The surface that this 74-residue minibinder covers runs along one helix of the target and onto a neighbouring strand and further helical residues, mixing nonpolar patches with charged side chains. The target is the bacterial very short patch repair endonuclease.

Target sequence: MADSLSKEQRSHNMAKIKGRDTSPELAVRRTAHRLGLRYRLHCRDLPGTPDLVFAKHQLVIFVHGCFWHRHAGCRFAYTPKSRVKFWTEKFKQNVTRDLRNENTLISLGWRVDVIWECETHNGSTLESRLRECITKS

Starting binder: QPSEETRAAVELLEALLQQLESRARHAGGDENRRRRLREAFQGFLEFIEQSGIPDVPEIRRLKRRARAALARLQ

Co-folded model of the target and the binder:
């Protein structure tokens, strides 16, 4: 019944469900919904495919994992103790791509903000952060 | 000549600093963004100090750039 459906559907849904139930992106989307904000998801015609696009506010938000996108000063942005050169090159690739996407979005007239994964764990903290992104001051 | 690991670290730190500098140039008068950038530059400097990376000339230049950016955000 649910198990047989989940077997085949699990194969196709793994990439989707993995990010839906526990992902930092989902937390931000739920918070935006609670605040009554209107947004678009997965805008493929924008550099970097921002996680949320708030057209009314001319704002895009990237929801970044602290480890992979190197949140400066964050304890979750640790450096692996082995294969250091390998990891450093991977981090540089991510950071360089992030910068390129941000610069292009800005040149197209968008405001760009990042909400870090570590900021999504507490609901009131995330709500305050999102209100800051929407408000220019 | 610095080790390969030191060179890779310098390149990563350069990319990170460029990203922070770009955000700082586009922050304008937005005090929330300016405050968060000050925290980010401080975290960048703290990471370097705690990392064990040799204080080669390239690292010293990165630290000077970060401190200059911080001064502009005060």
């Amino acid at each position: 019944m649910a198990d047989s459906l989940s077997k085949e559907q699990r194969s196709h849904n793994m990439a989707k469900i993995k990010g839906r139930d526990t992902s930092p992106e989902l937390a931000v989307r739920r918070t935006a919904h609670r605040l009554g904000l209107r947004y678009r998801l997965h805008c493929r015609d924008l550099p970097g495919t921002p996680d949320l696009v708030f057209a009314k506010h001319q704002l895009v938000i990237f929801v970044h994992g602290c480890f992979w996108h190197r949140h400066a000063g964050c304890r979750f942005a640790y450096t692996p103790k082995s294969r250091v050169k390998f990891w450093t090159e991977k981090f540089k690739q991510n950071v360089t791509r992030d910068l390129r996407n941000e610069n292009t979005l800005i040149s197209l007239g968008w405001r760009v903000d990042v909400i870090w994964e570590c900021e999504t764990h507490n609901g009131s903290t995330l709500e305050s952060r999102l209100r800051e992104c929407i408000t220019k001051s | 000549q610095p080790s390969e690991e030191t060179r890779a670290a310098v390149e990563l730190l350069e990319a990170l600093l460029q990203q922070l500098e770009s955000r700082a140039r586009h922050a304008g008068g937005d005090e929330n963004r300016r405050r968060r950038l000050r925290e980010a530059f401080q975290g960048f400097l703290e990471f370097i100090e705690q990392s064990g990376i040799p204080d080669v000339p390239e690292i010293r230049r990165l630290k000077r750039r970060a401190r200059a950016a911080l001064a502009r955000l005060q």

The binder's first helix lies along the target from K85 to I106, while its second helix forms salt bridges with target D113, E119 and E132. All structures and binding outcomes here come from computation rather than experiment. Each candidate makes one or more swaps in the working design, the best binder so far, and is compared with it.

What happens with E to W at position 4, in the binder's first helix?

Prediction: This candidate binds worse. E4 rests against target K85, and the tryptophan keeps that contact while adding target V84. The added contact does not explain the decline, though losing a negative charge beside a lysine may matter.

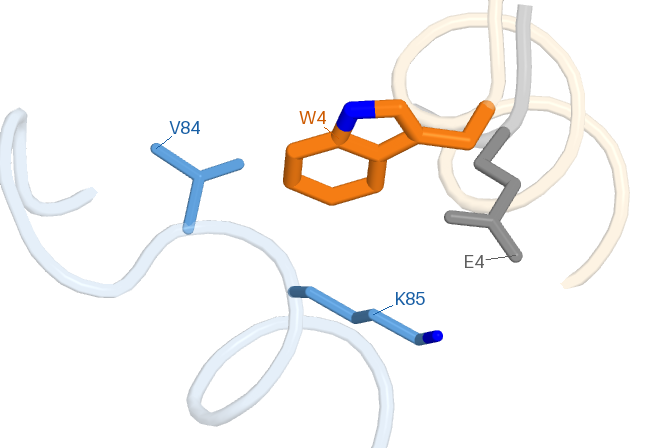
E to W at position 4 beside target V84 and K85, with the old side chain gray, the new one orange and target residues blue. In every panel, a dashed line is a polar contact in that particular model; the text follows the consensus of the predictions, so the two can differ.

How does L to H at position 16 fare?

Prediction: Binding is far worse. L16, in the first helix, sits against target R70 and V95, and with histidine the binder has no reliable placement. A polar ring is probably a poor substitute for leucine against valine.

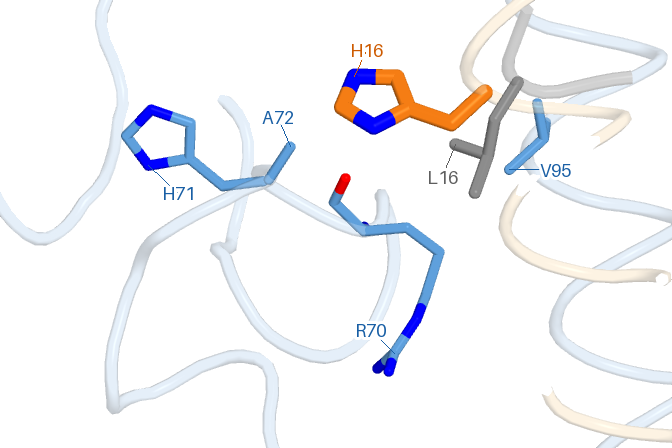
L to H at position 16, with target R70, H71, A72 and V95.

What about L to E at position 12 together with H to L at position 26?

Prediction: The pair binds far worse. Along the first helix, L12 nestles among target T88, F91 and K92, while H26 meets target I106. The new complex is too uncertain to show contacts. Burying a charge at position 12 is a plausible cause, but this candidate cannot separate the swaps.

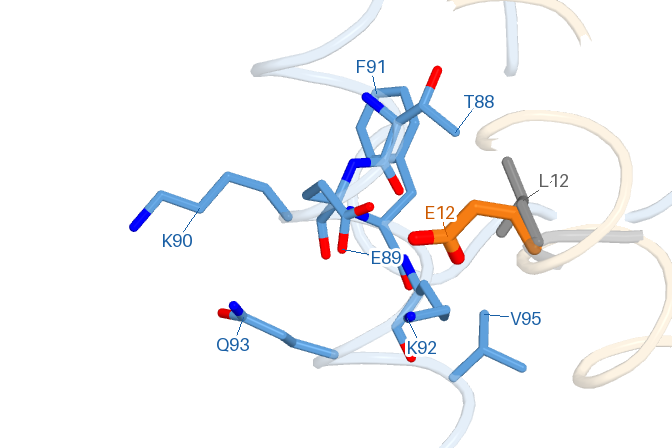
L to E at position 12, overlaid on the earlier pose, near target T88, F91 and K92.

In the second helix, what does R to E at position 36 do?

Prediction: It makes binding far worse. R36 forms a salt bridge with target E119 and lies against target R129 despite their like charges. Glutamate leaves the binder's position unresolved, plausibly because it cannot pair with E119.

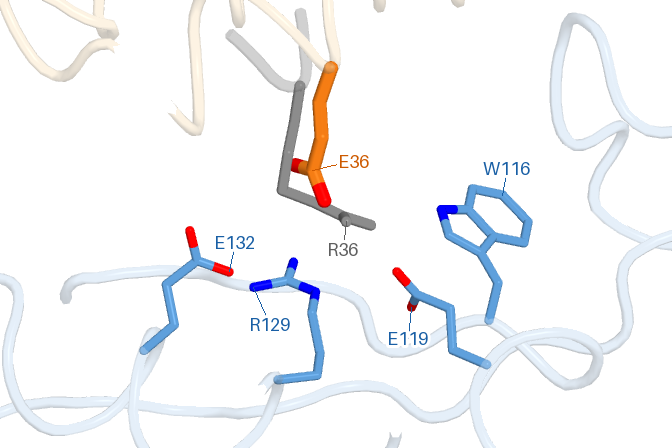
R to E at position 36, with target W116, E119, R129 and E132.

What follows from S to F at position 22, in the first helix?

Prediction: The candidate binds better and becomes the working design. Serine's hydrogen bond to target N103 gives way to a ring lying against target L99, E102, N103 and I106, while binder Q19 loses its contact with L99. Covering this partly nonpolar patch seems to outweigh those losses.

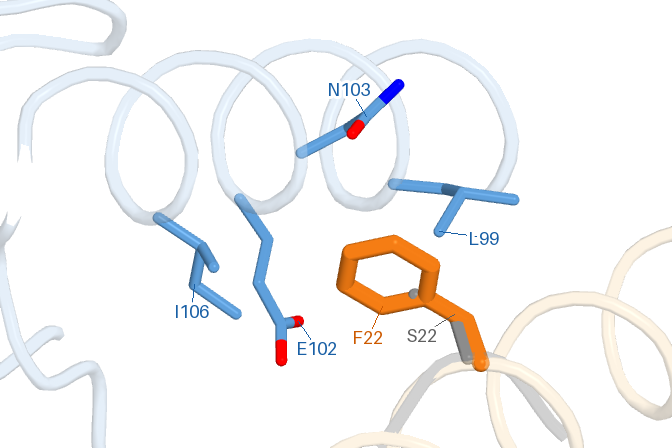
S to F at position 22, with target L99, E102, N103 and I106.

How does the binder respond to R to T at position 36?

Prediction: It binds far worse. Threonine makes no lasting contact with the target, where arginine reaches E119 and R129. Since neutral and acidic replacements both do badly, the likely need is for arginine's reach and positive charge.

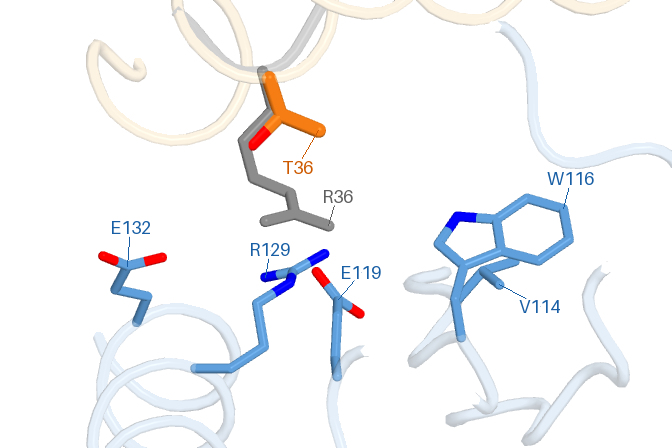
R to T at position 36, with target W116, E119 and R129.

What is the effect of E to D at position 5?

Prediction: Binding stays about the same, and E5 remains. This first-helix glutamate only grazes target V84, whereas aspartate settles against it. An acid probably gains little from touching valine.

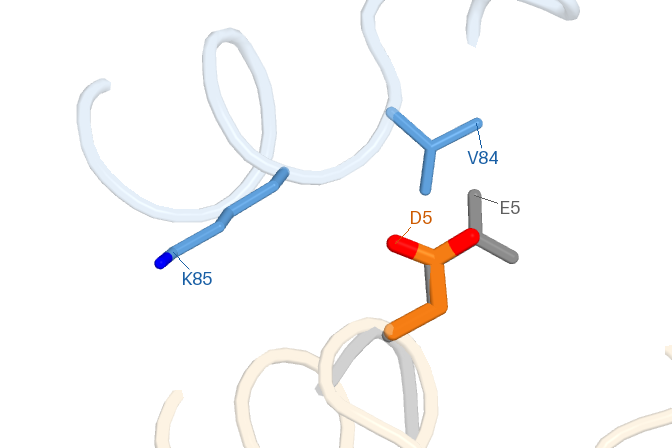
E to D at position 5, with target V84 and K85.

And A to K at position 40, in the second helix?

Prediction: This swap leaves binding far worse. A40 just brushes target A72, and the lysine version cannot be placed with confidence. There may be too little room here for a long, charged side chain.

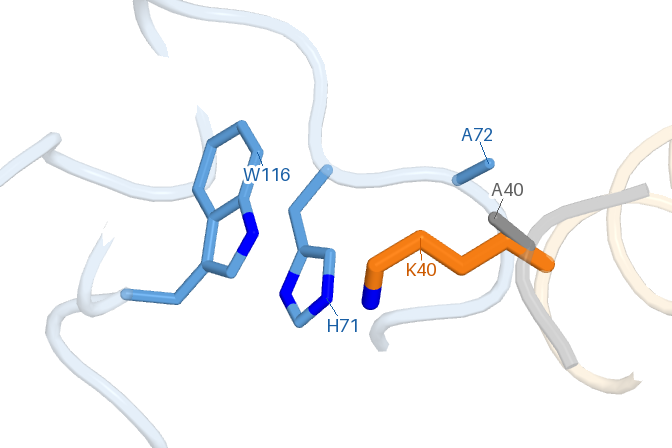
A to K at position 40, with target H71, A72 and W116.

What does L to E at position 12 do alone?

Prediction: The result is far worse binding. Leucine's fit among target T88, F91 and K92 gives way to a complex with no dependable arrangement. This swap is therefore damaging without any change at position 26, which suggests that the site needs a nonpolar side chain.

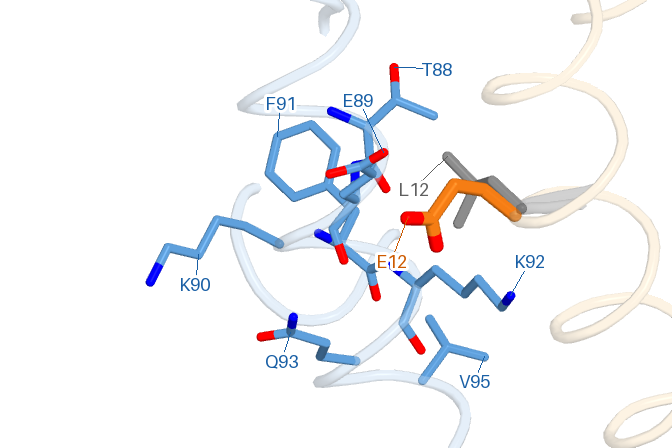
L to E at position 12, overlaid on the earlier pose, with target T88, F91, K92 and V95.

What if A to Y at position 8 accompanies L to E at position 12?

Prediction: This combination also binds far worse. A8 touches target T88, one helical turn from binder L12, but the candidate's own contacts are uncertain. Glutamate alone already causes a large loss, so the result shows only that tyrosine does not rescue it.

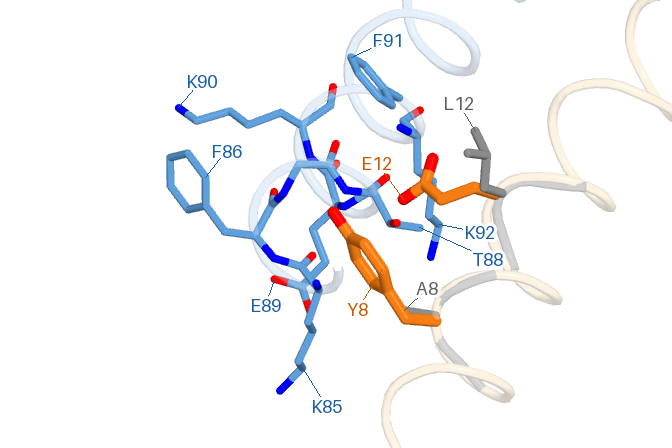
A to Y at position 8 and L to E at position 12, overlaid on the earlier pose, near target K85, T88, F91 and K92.

How does R to K at position 23 compare?

Prediction: Lysine binds worse. Both side chains extend from the first helix to lie against target E102 and form a salt bridge with it. The contacts leave the difference unexplained, although arginine's broader charged group may suit the site better.

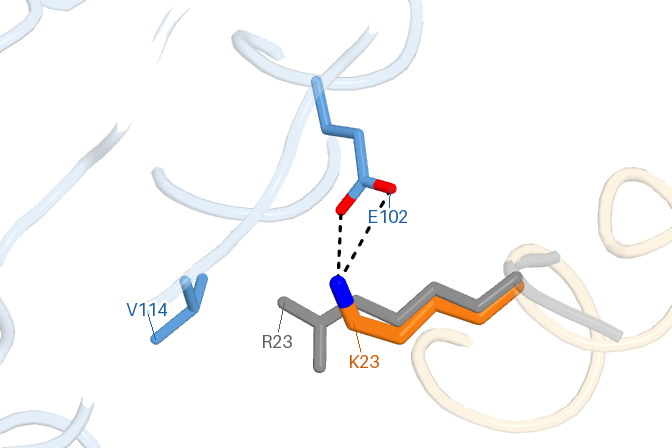
R to K at position 23, with target E102 and V114.

What comes of F to E at position 22 plus D to H at position 30?

Prediction: Together they bind far worse, with no trustworthy placement. In the working design, F22 covers target L99, E102, N103 and I106, and the loop residue D30 hydrogen bonds to target S137. Glutamate would bring an acid close to E102 and remove nonpolar cover, but neither swap is isolated.

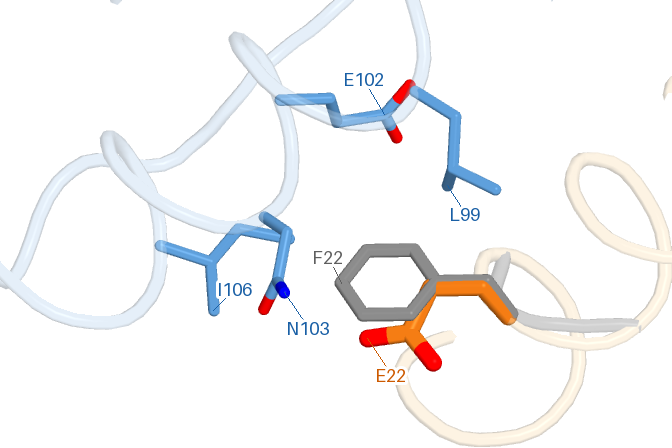
F to E at position 22, overlaid on the earlier pose, with target L99, E102, N103 and I106.

Where does E to D at position 46 lead?

Prediction: Binding is essentially unchanged, so E46 stays. Neither acid holds a contact with the target from this part of the second helix, which fits the indifference to length.

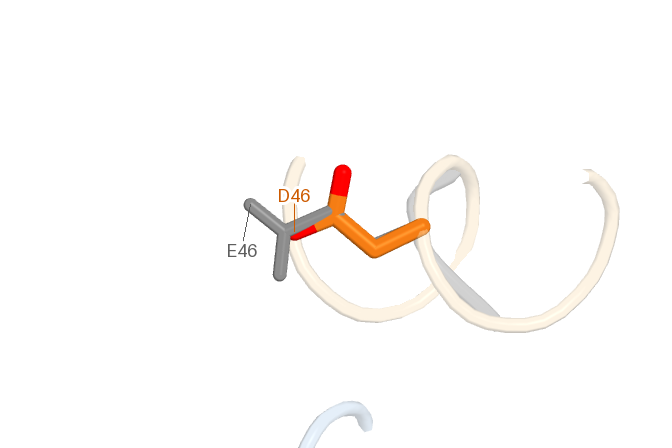
E to D at position 46, with no target residue near enough to draw.

What about F to T at position 44 with F to H at position 47?

Prediction: The candidate binds better, and both swaps enter the working design. Before and after, these second-helix positions only skim the target, 44 at A72 and 47 at T79. Elsewhere, binder A15 loses its contact with target V95. The contacts do not account for the gain, and neither swap can be credited alone.

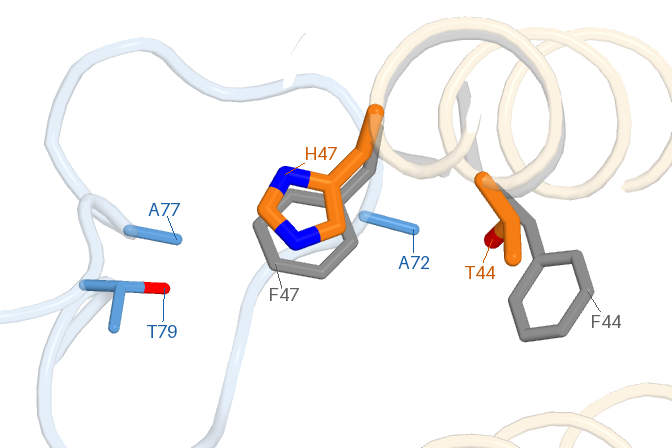
F to T at position 44 and F to H at position 47, with target A72, A77 and T79.

How does A to L at position 9, in the first helix, turn out?

Prediction: It binds about as well and is not kept. Alanine scarcely reaches target T88, while leucine rests on both V84 and T88, and binder H47 gains a hydrogen bond to target T79. Extra contacts evidently need not improve predicted binding.

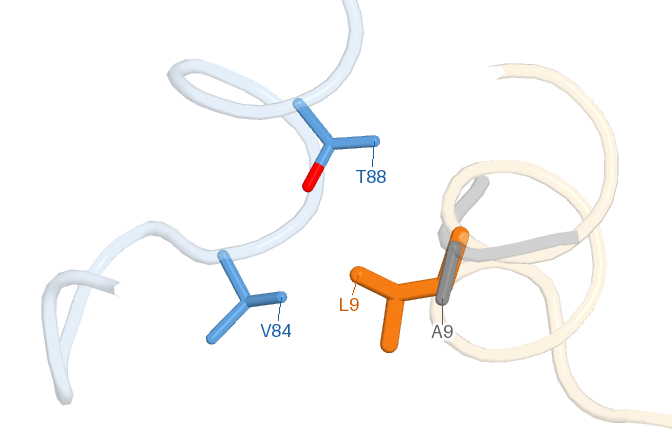
A to L at position 9, with target V84 and T88.

What happens with A to G at position 8 and D to N at position 30?

Prediction: Binding hardly changes, and neither swap is carried forward. Glycine gives up most of alanine's contact with target T88. In the loop, D30 has no persistent contact in the current working design, while asparagine touches target S137. The effects may both be small, or they may cancel.

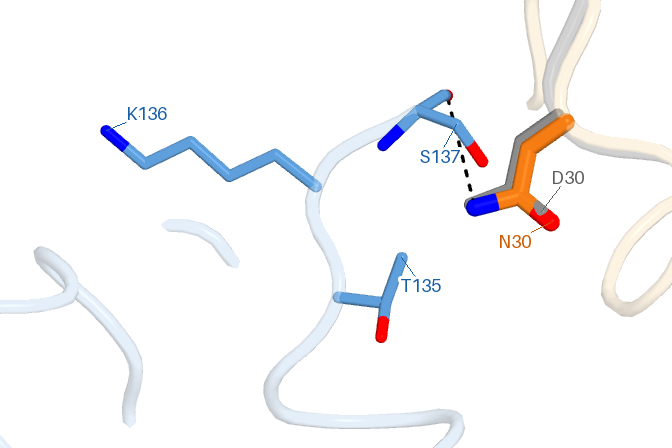
D to N at position 30, with target T135, K136 and S137.

Which design is best overall?

It carries S to F at position 22, F to T at position 44 and F to H at position 47. It is predicted to bind far better than the starting binder, with a confidently modelled interface.

Final binder: QPSEETRAAVELLEALLQQLEFRARHAGGDENRRRRLREAFQGTLEHIEQSGIPDVPEIRRLKRRARAALARLQ

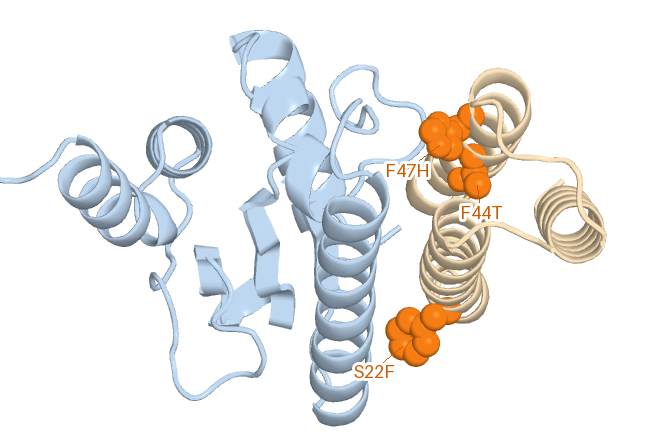
The whole final complex, with the target pale blue, the binder pale orange and side chains that differ from the start as orange spheres.

What does this target want from a binder?

The predictions favor a first helix with nonpolar side chains along the target's helix: L12 against T88, F91 and K92, L16 against V95, and an aromatic F22 over L99 and I106. They also favor arginine at binder positions 23 and 36, paired with target E102 and E119. Binder E11, R33 and R35 form further salt bridges with target K92, D113 and E132, though no swap tests them. At the edge of the interface, T44 and H47 together are preferred to the binder's original phenylalanines.

The predictions argue against glutamate at binder position 12, histidine at 16, glutamate or threonine at 36 and lysine at 40, and less strongly against tryptophan at 4 and lysine at 23. Adding contact with target V84 brings no predicted gain.